# Shaping a nanobody against Roseospira FlaF

A histidine, whose ring can both form hydrogen bonds and pack against other side chains, sits partway along a helix of FlaF, a flagellar protein from Roseospira. This protein is our target, and the binder is a nanobody of 116 residues. Every structure and binding effect described here is computed, and nothing has been measured.

The target sequence, which may be one domain of the protein: MTPDDASRPTPPSTAEDDATALARVAVVLSSARESGDPVALDSALDLNLYLWVGIRTLVRRPDNALPPEVKDNLLHLSAYVARKCVHERATLDDADIGTLINANLQIAEGLLEGQLGAASAPV

The starting nanobody: EVQLQASGGGLVQAGGSLRLSCAASRSDIVFIGMGWYRQAPGKQRELVASIIIDGTANYPDSVKGRFAISRDNAENTVYLQMNSLKPEDTAVYYCNTRGLLVRDFWGQGTQVTVSS

Predicted starting complex, target first:
Amino acid sequence: MTPDDASRPTPPSTAEDDATALARVAVVLSSARESGDPVALDSALDLNLYLWVGIRTLVRRPDNALPPEVKDNLLHLSAYVARKCVHERATLDDADIGTLINANLQIAEGLLEGQLGAASAPV
Amino acid sequence: EVQLQASGGGLVQAGGSLRLSCAASRSDIVFIGMGWYRQAPGKQRELVASIIIDGTANYPDSVKGRFAISRDNAENTVYLQMNSLKPEDTAVYYCNTRGLLVRDFWGQGTQVTVSS
């Protein structure tokens, strides 16, 4: 066995991969909202929670190179998502769902534009 | 582009109240944080109140218990309720928002004058 065995872990996701996941979940949320189907909405909220628990885990890794302000913002946003998708699910209104959708899209856009890596001094 | 429109300033006697509001021009932008700062003549701008999207609010000791910040996500508006106003609260008050991408937006200032 060599130390450089080709059977290494799955490569880290790219900004494009992360942006696609965020945008896909935003579409699922939007479709569920428009459908009026409570089962579809429950599934979409579970999916969004799963995504943001994953984001929180990645942001908390010691080797995460994101700027501290960006990490802090993402942690606060993950707390908001958990509050809405778990603790306040029964009382969500249309504005809350809109906020969840728009947050995903804005983070996805930032990843594609490279803005998450230059929080304090964009050029 | 996001524009912030602040209003609610004016002249009030000590002990009085004012309510400031600041509305963003775009309802589809999610702000991670919203806040109010103030600047008196010859002084540095200082934080007066902040509220983040998870509901956490923060105040310096000089206004704690007298000022209350709130936000309305549907209107994309932040409010500052100022009670028990003192002459030392006289300043230009600025609203500030921070987008999810750590980009700050600032409103025009609104003058608050507290007479003794």

Numbering runs sequentially along each chain and follows no antibody scheme. Each step makes one mutation in the incumbent, the best design so far, and is judged against it. The first incumbent is the starting nanobody, which cannot be placed on the target with confidence.

## Asp54His

What happens when Asp54, in the binder's CDR2 loop, becomes histidine? The predicted effect is negative. A small, negatively charged side chain gives way to a larger, mostly neutral ring. Neither version has a dependable position on the target, so contacts cannot explain the loss. Asp54 stays.

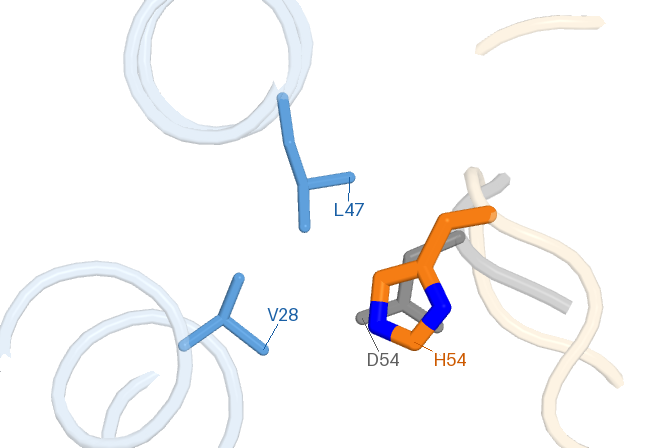
Asp54His near target Val28 and Leu47, with the old binder laid onto the new pose; the old side chain is gray, the new one orange and target residues blue. Each close-up shows one of several predicted models, with close polar atoms joined by dashes; the text counts only contacts that most of the models share.

## Asp28Pro

How does CDR1 respond to proline in place of Asp28? The mutant scores below the incumbent. Proline removes a charge, restricts the backbone and has no amide hydrogen to donate. Any of these could matter, but the binding geometry is uncertain before and after, and we keep the aspartate.

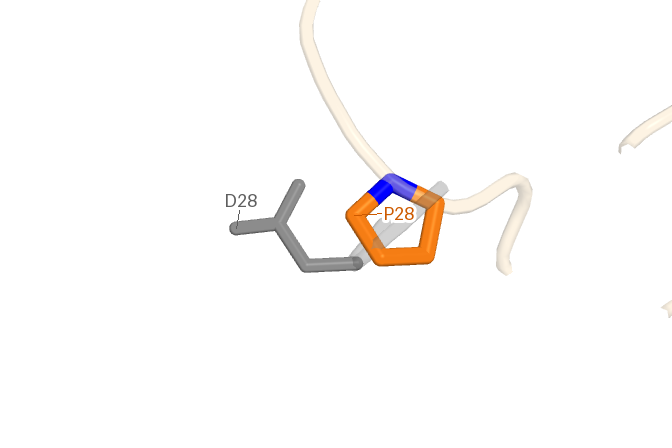
Asp28Pro, with the old binder laid onto the new pose and no target residue near enough to draw.

## Gly55Met

What about a long, nonpolar methionine at Gly55 in CDR2? Predicted binding is reduced. Glycine permits backbone turns that other residues find costly, so the loop may need that freedom. With the nanobody's placement still unresolved, this is only a guess. Gly55 is retained.

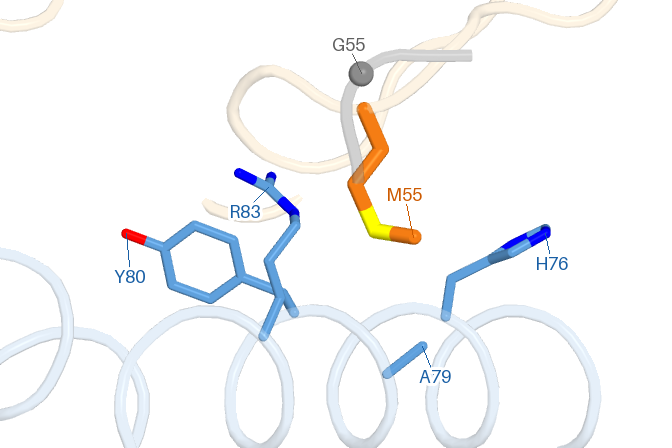
Gly55Met with target His76, Ala79, Tyr80 and Arg83.

## Ile32Leu

Does it matter if Ile32 in CDR1 becomes its isomer, leucine? It does, and the predicted effect is negative. The mutation preserves size and hydrophobicity while moving the branch one carbon away from the backbone. Neither design docks convincingly, so no particular contact can be blamed, and the incumbent stands.

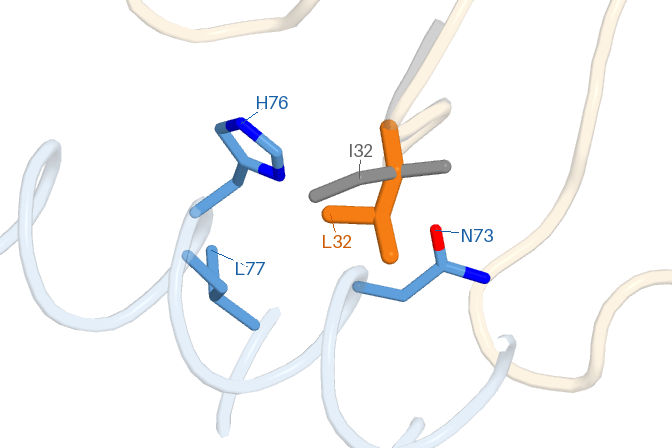
Ile32Leu with target Asn73, His76 and Leu77.

## Val102Ile

What does one more carbon do at Val102, in CDR3? The isoleucine variant scores below the incumbent. Both side chains are nonpolar and branch close to the backbone, making this a modest chemical change. There is no trustworthy interface in which to look for a cause, and the mutation is dropped.

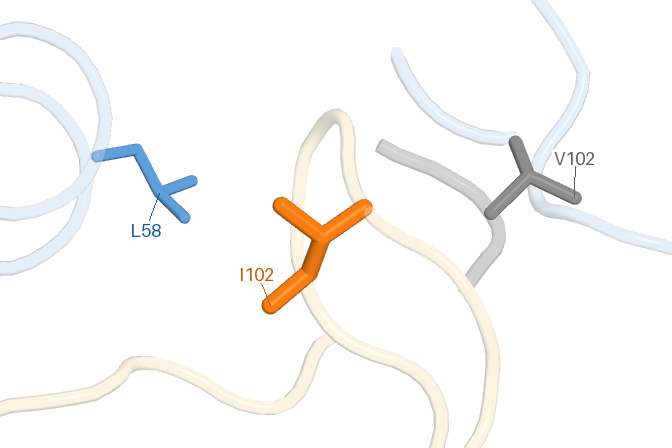
Val102Ile near target Leu58, with the old binder laid onto the new pose.

## Ile32Gly

Suppose the binder's Ile32 loses its side chain altogether: how does glycine fare? Predicted binding is reduced. The mutation removes hydrophobic surface and loosens CDR1, though the complex remains too uncertain to say whether either is responsible. Isoleucine stays.

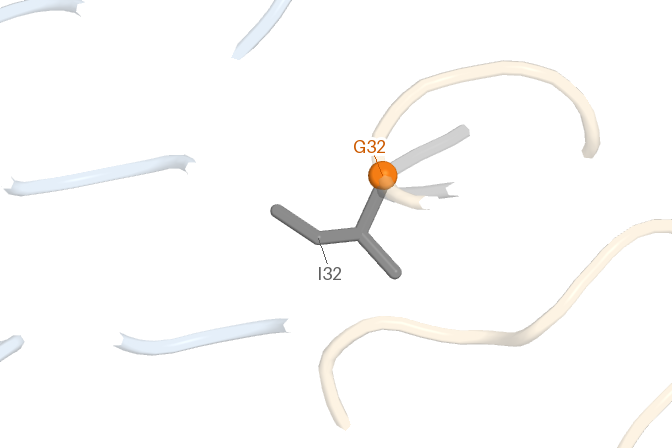
Ile32Gly, with the old binder laid onto the new pose and no target residue within drawing range.

## Val30Ile

How does Val30, also in CDR1, take to being enlarged to isoleucine? The predicted effect is negative. The side chain keeps its character and reaches a little farther, yet the nanobody still finds no definite place on FlaF. The reason for the loss is unknown, and valine remains.

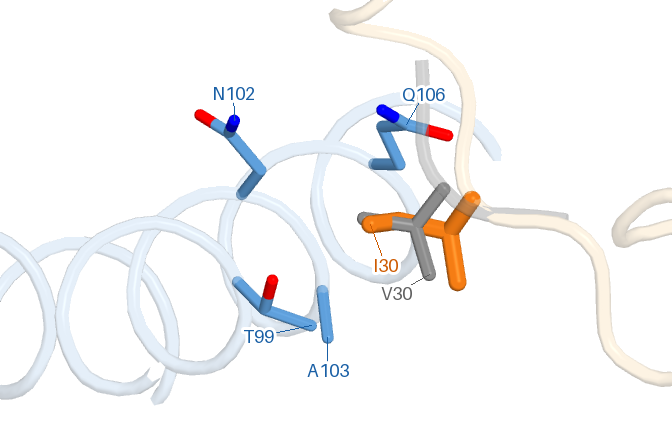
Val30Ile with target Thr99, Asn102, Ala103 and Gln106.

## Ile32Tyr

And if the binder's Ile32 becomes a large aromatic residue, tyrosine? This design scores below the incumbent, with its placement just as doubtful. Isoleucine has now outscored an isomer, a smaller residue and a larger one. That suggests its particular shape suits the position, although no reliable contacts show why. We continue with the starting sequence.

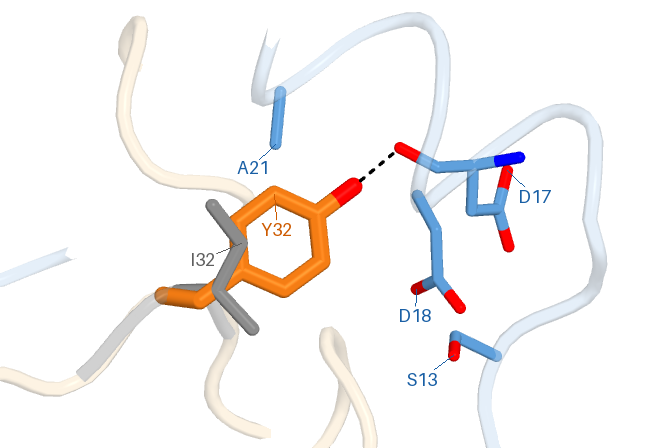
Ile32Tyr near target Ser13, Asp17, Asp18 and Ala21, with the old binder laid onto the new pose.

## Ile52Tyr

What does the same exchange of isoleucine for tyrosine do at position 52, in CDR2? Predicted binding is greatly improved. Where the earlier design had no settled position, we can now read an interface: Tyr52 hydrogen-bonds to the target's Asp72 and packs against its His76.

Those target residues lie about one helical turn apart, on the same face. Tyrosine can plausibly serve both, offering a hydroxyl to the carboxylate and a flat ring to the histidine, whereas isoleucine has no polar group on its side chain. The Ile52Tyr design becomes the incumbent.

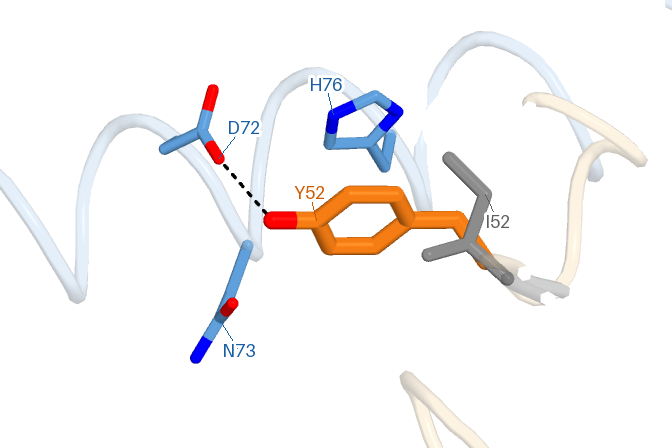
Ile52Tyr with target Asp72, Asn73 and His76.

## Val102Gly

With Tyr52 in place, what follows from cutting Val102 in CDR3 back to glycine? The predicted effect is positive. Valine lay against the target's Glu69, while glycine makes no lasting contact with the target at all.

How can losing a contact help? A nonpolar group beside a carboxylate may shield it from water while offering no hydrogen bond in return. Glycine may also let the loop relax. Either inference fits the earlier loss with the bulkier isoleucine, though that was tested in a different background. Gly102 joins Tyr52 in the incumbent.

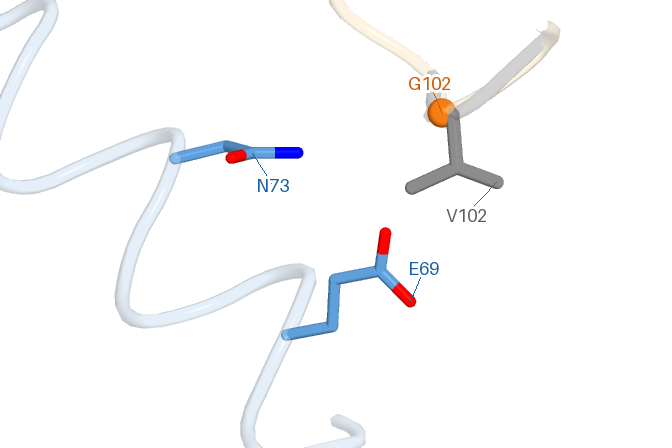
Val102Gly with target Glu69 and Asn73.

## Ile53Leu

Is leucine interchangeable with Ile53, next door to the binder's Tyr52? No, predicted binding is reduced. Isoleucine rests against both Leu77 and Tyr80 of the target, and leucine keeps Tyr80 but loses Leu77. The position of the branch seems to decide how well this hydrophobic patch is covered, even at equal side-chain volume. Ile53 is kept.

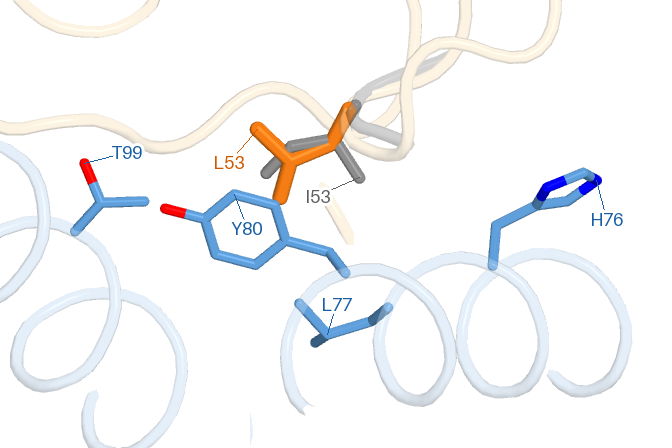
Ile53Leu with target His76, Leu77, Tyr80 and Thr99.

## Thr56Val

What changes when Thr56 in CDR2 becomes valine, trading a hydroxyl for a methyl group? Predicted binding is essentially unchanged. The two residues have nearly the same shape, and each packs against the target's His76. This contact appears to depend little on the hydroxyl. With no clear gain, the incumbent keeps threonine.

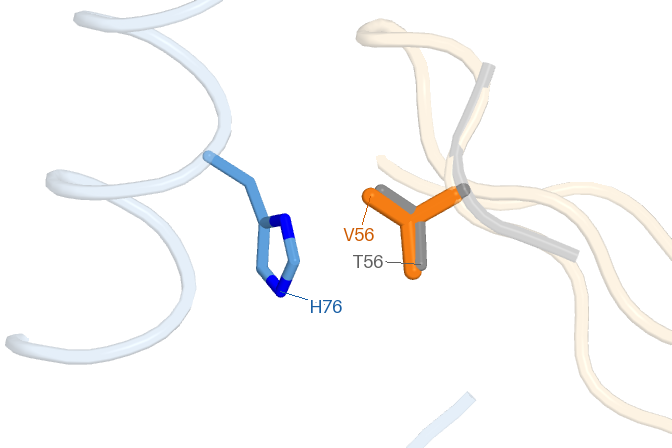
Thr56Val with target His76.

## Gly99Asp

What comes of putting a charged aspartate at Gly99 in CDR3? The mutant scores above the incumbent. Neither residue touches the target consistently, so direct contacts do not account for the gain. Aspartate might restrain a flexible loop or alter its electrostatics, but both ideas are conjecture. Asp99 is carried forward with Tyr52 and Gly102.

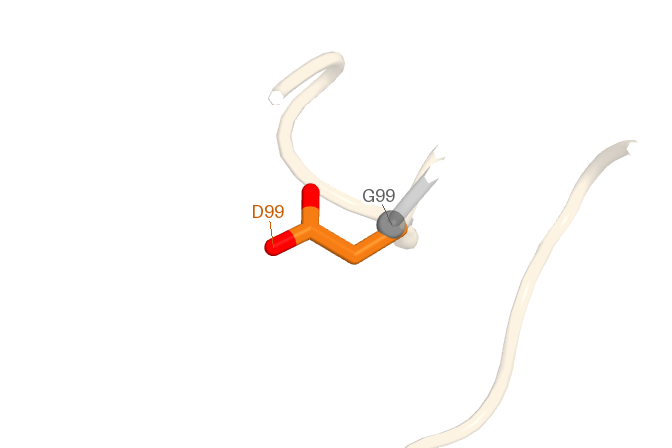
Gly99Asp, with no target residue close enough to be drawn.

## Asp54Pro

How does proline do at the binder's Asp54? The predicted effect is strongly negative. In the incumbent, Asp54 hydrogen-bonds to the target's His76, packs against His76, Ala79 and Tyr80, and makes a backbone hydrogen bond with Arg83. With proline, the nanobody can no longer be placed reliably.

Proline cannot supply the carboxylate's hydrogen bonding, and its ring may also force the loop into another shape. This step alone cannot separate the two effects. Asp54 stays.

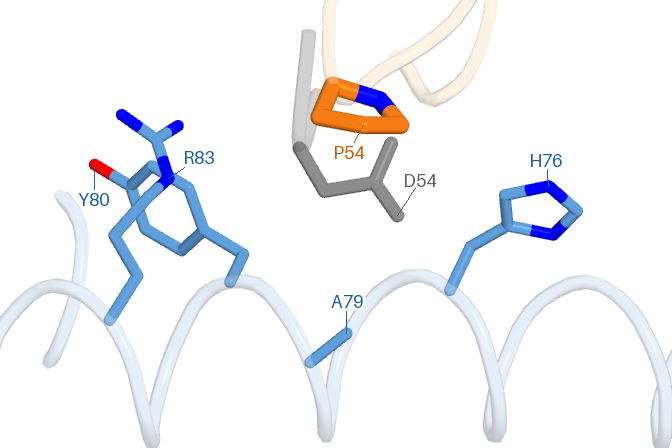
Asp54Pro with target His76, Ala79, Tyr80 and Arg83.

## Tyr52Glu

What if the binder's Tyr52 becomes glutamate? The design scores far below the incumbent. The hydrogen bond to the target's Asp72 and the packing on His76 disappear, and the nanobody adopts a different pose, with Glu52 against the target's Arg24.

Glutamate has no ring and, in the old pose, would bring a negative charge toward Asp72. Taken with the original isoleucine, the result suggests that this position wants an aromatic surface together with a hydrogen-bond donor. Tyrosine is retained.

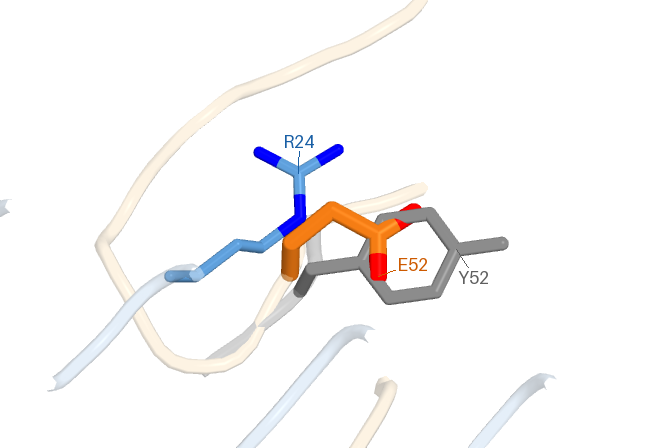
Tyr52Glu near target Arg24, with the old binder laid onto the new pose.

## Asp54Gly

What does glycine, the most flexible residue, do in place of the binder's Asp54? Predicted binding is sharply reduced. Gly54 only grazes the target's His76, Tyr80 and Arg83, and the hydrogen bonds made at this position are gone. Nearby, the binder's Thr56 also loses its packing against His76.

Since both rigid proline and flexible glycine fare badly, and histidine lost in the starting design, the likeliest reading is that the short, acidic side chain itself matters. It may also hold neighbouring residues against the helix. The incumbent is unchanged.

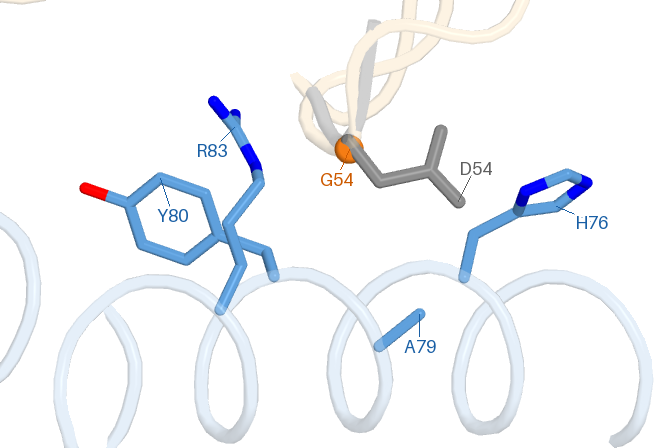
Asp54Gly with target His76, Ala79, Tyr80 and Arg83.

## Val30Phe

How does phenylalanine fare at Val30 in CDR1? It scores far below the incumbent. Valine nestles against the target's Thr99, Asn102, Ala103 and Gln106, with a backbone hydrogen bond to Gln106. Phenylalanine keeps all of these and reaches Leu77 too.

The surroundings shift, however. The binder's Asp28 loses its backbone hydrogen bond with Gln106, while the binder's Leu100 leaves Ala103 and instead packs on Gln106 and forms a backbone hydrogen bond with it. The ring may be too bulky to fit without displacing its neighbours, which agrees with the earlier loss for isoleucine. An added contact does not guarantee a better fit, and Val30 stays.

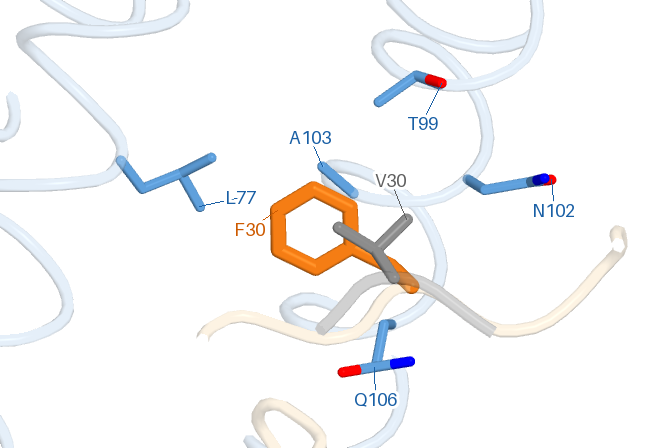
Val30Phe with target Leu77, Thr99, Asn102, Ala103 and Gln106.

## Arg98Leu

What happens when Arg98 in CDR3 gives way to a nonpolar leucine? Predicted binding stays about the same. Arginine forms a salt bridge with the target's Glu69, whereas leucine merely brushes Asn73. The bridge apparently adds little overall, perhaps because pairing the charges only just repays the cost of taking water away from them. Arg98 remains in the incumbent.

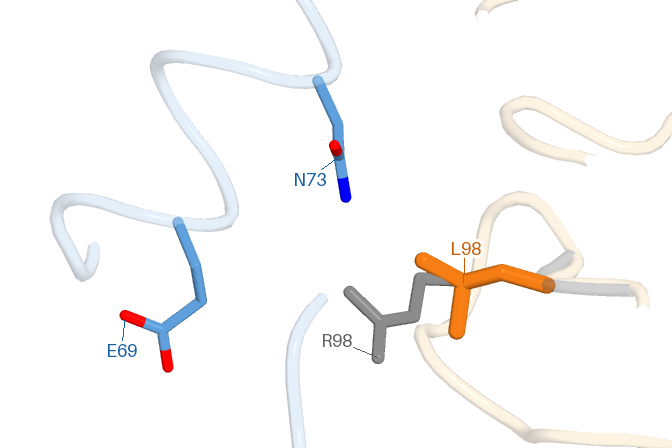
Arg98Leu with target Glu69 and Asn73.

## The resulting design

The best design overall is Ile52Tyr/Gly99Asp/Val102Gly. It scores far above the starting nanobody, and its interface is predicted with confidence.

Its sequence: EVQLQASGGGLVQAGGSLRLSCAASRSDIVFIGMGWYRQAPGKQRELVASIYIDGTANYPDSVKGRFAISRDNAENTVYLQMNSLKPEDTAVYYCNTRDLLGRDFWGQGTQVTVSS

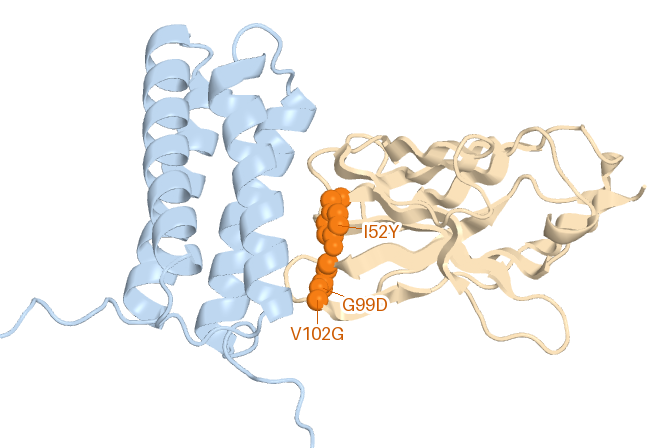
The whole final complex, with the target in pale blue, the binder in pale orange and the side chains that differ from the start as orange spheres.

## What FlaF wants from a binder

The predictions favor a binder whose CDR2 gathers around the target's His76 on a largely helical site. Position 52 does best with tyrosine, which packs on that histidine and hydrogen-bonds to Asp72. Position 54 favors aspartate, which hydrogen-bonds to His76 and lies against Ala79 and Tyr80. Between them, isoleucine at 53 covers the target's Leu77 and Tyr80, while threonine and valine serve about equally at 56.

In CDR1, the predictions favor a compact valine at 30, beside the target's Ala103 and Gln106, and isoleucine at 32, against Asn73, His76 and Leu77. The binder's Asp28 adds backbone hydrogen bonds with the target's Asn102 and Gln106.

In CDR3, Leu100 packs on the target's Leu77, Ala103 and Ile107, and Leu101 on Gly110 and Leu116, though neither leucine was varied. Glycine at 102 and aspartate at 99 are favored without steady target contacts, and the salt bridge from Arg98 appears dispensable.

The computed results argue against glutamate at binder position 52, against replacing Asp54 and against extra bulk at 30 or 102. They also caution against treating leucine as equivalent to isoleucine at 32 or 53, where shape seems to count as much as hydrophobicity.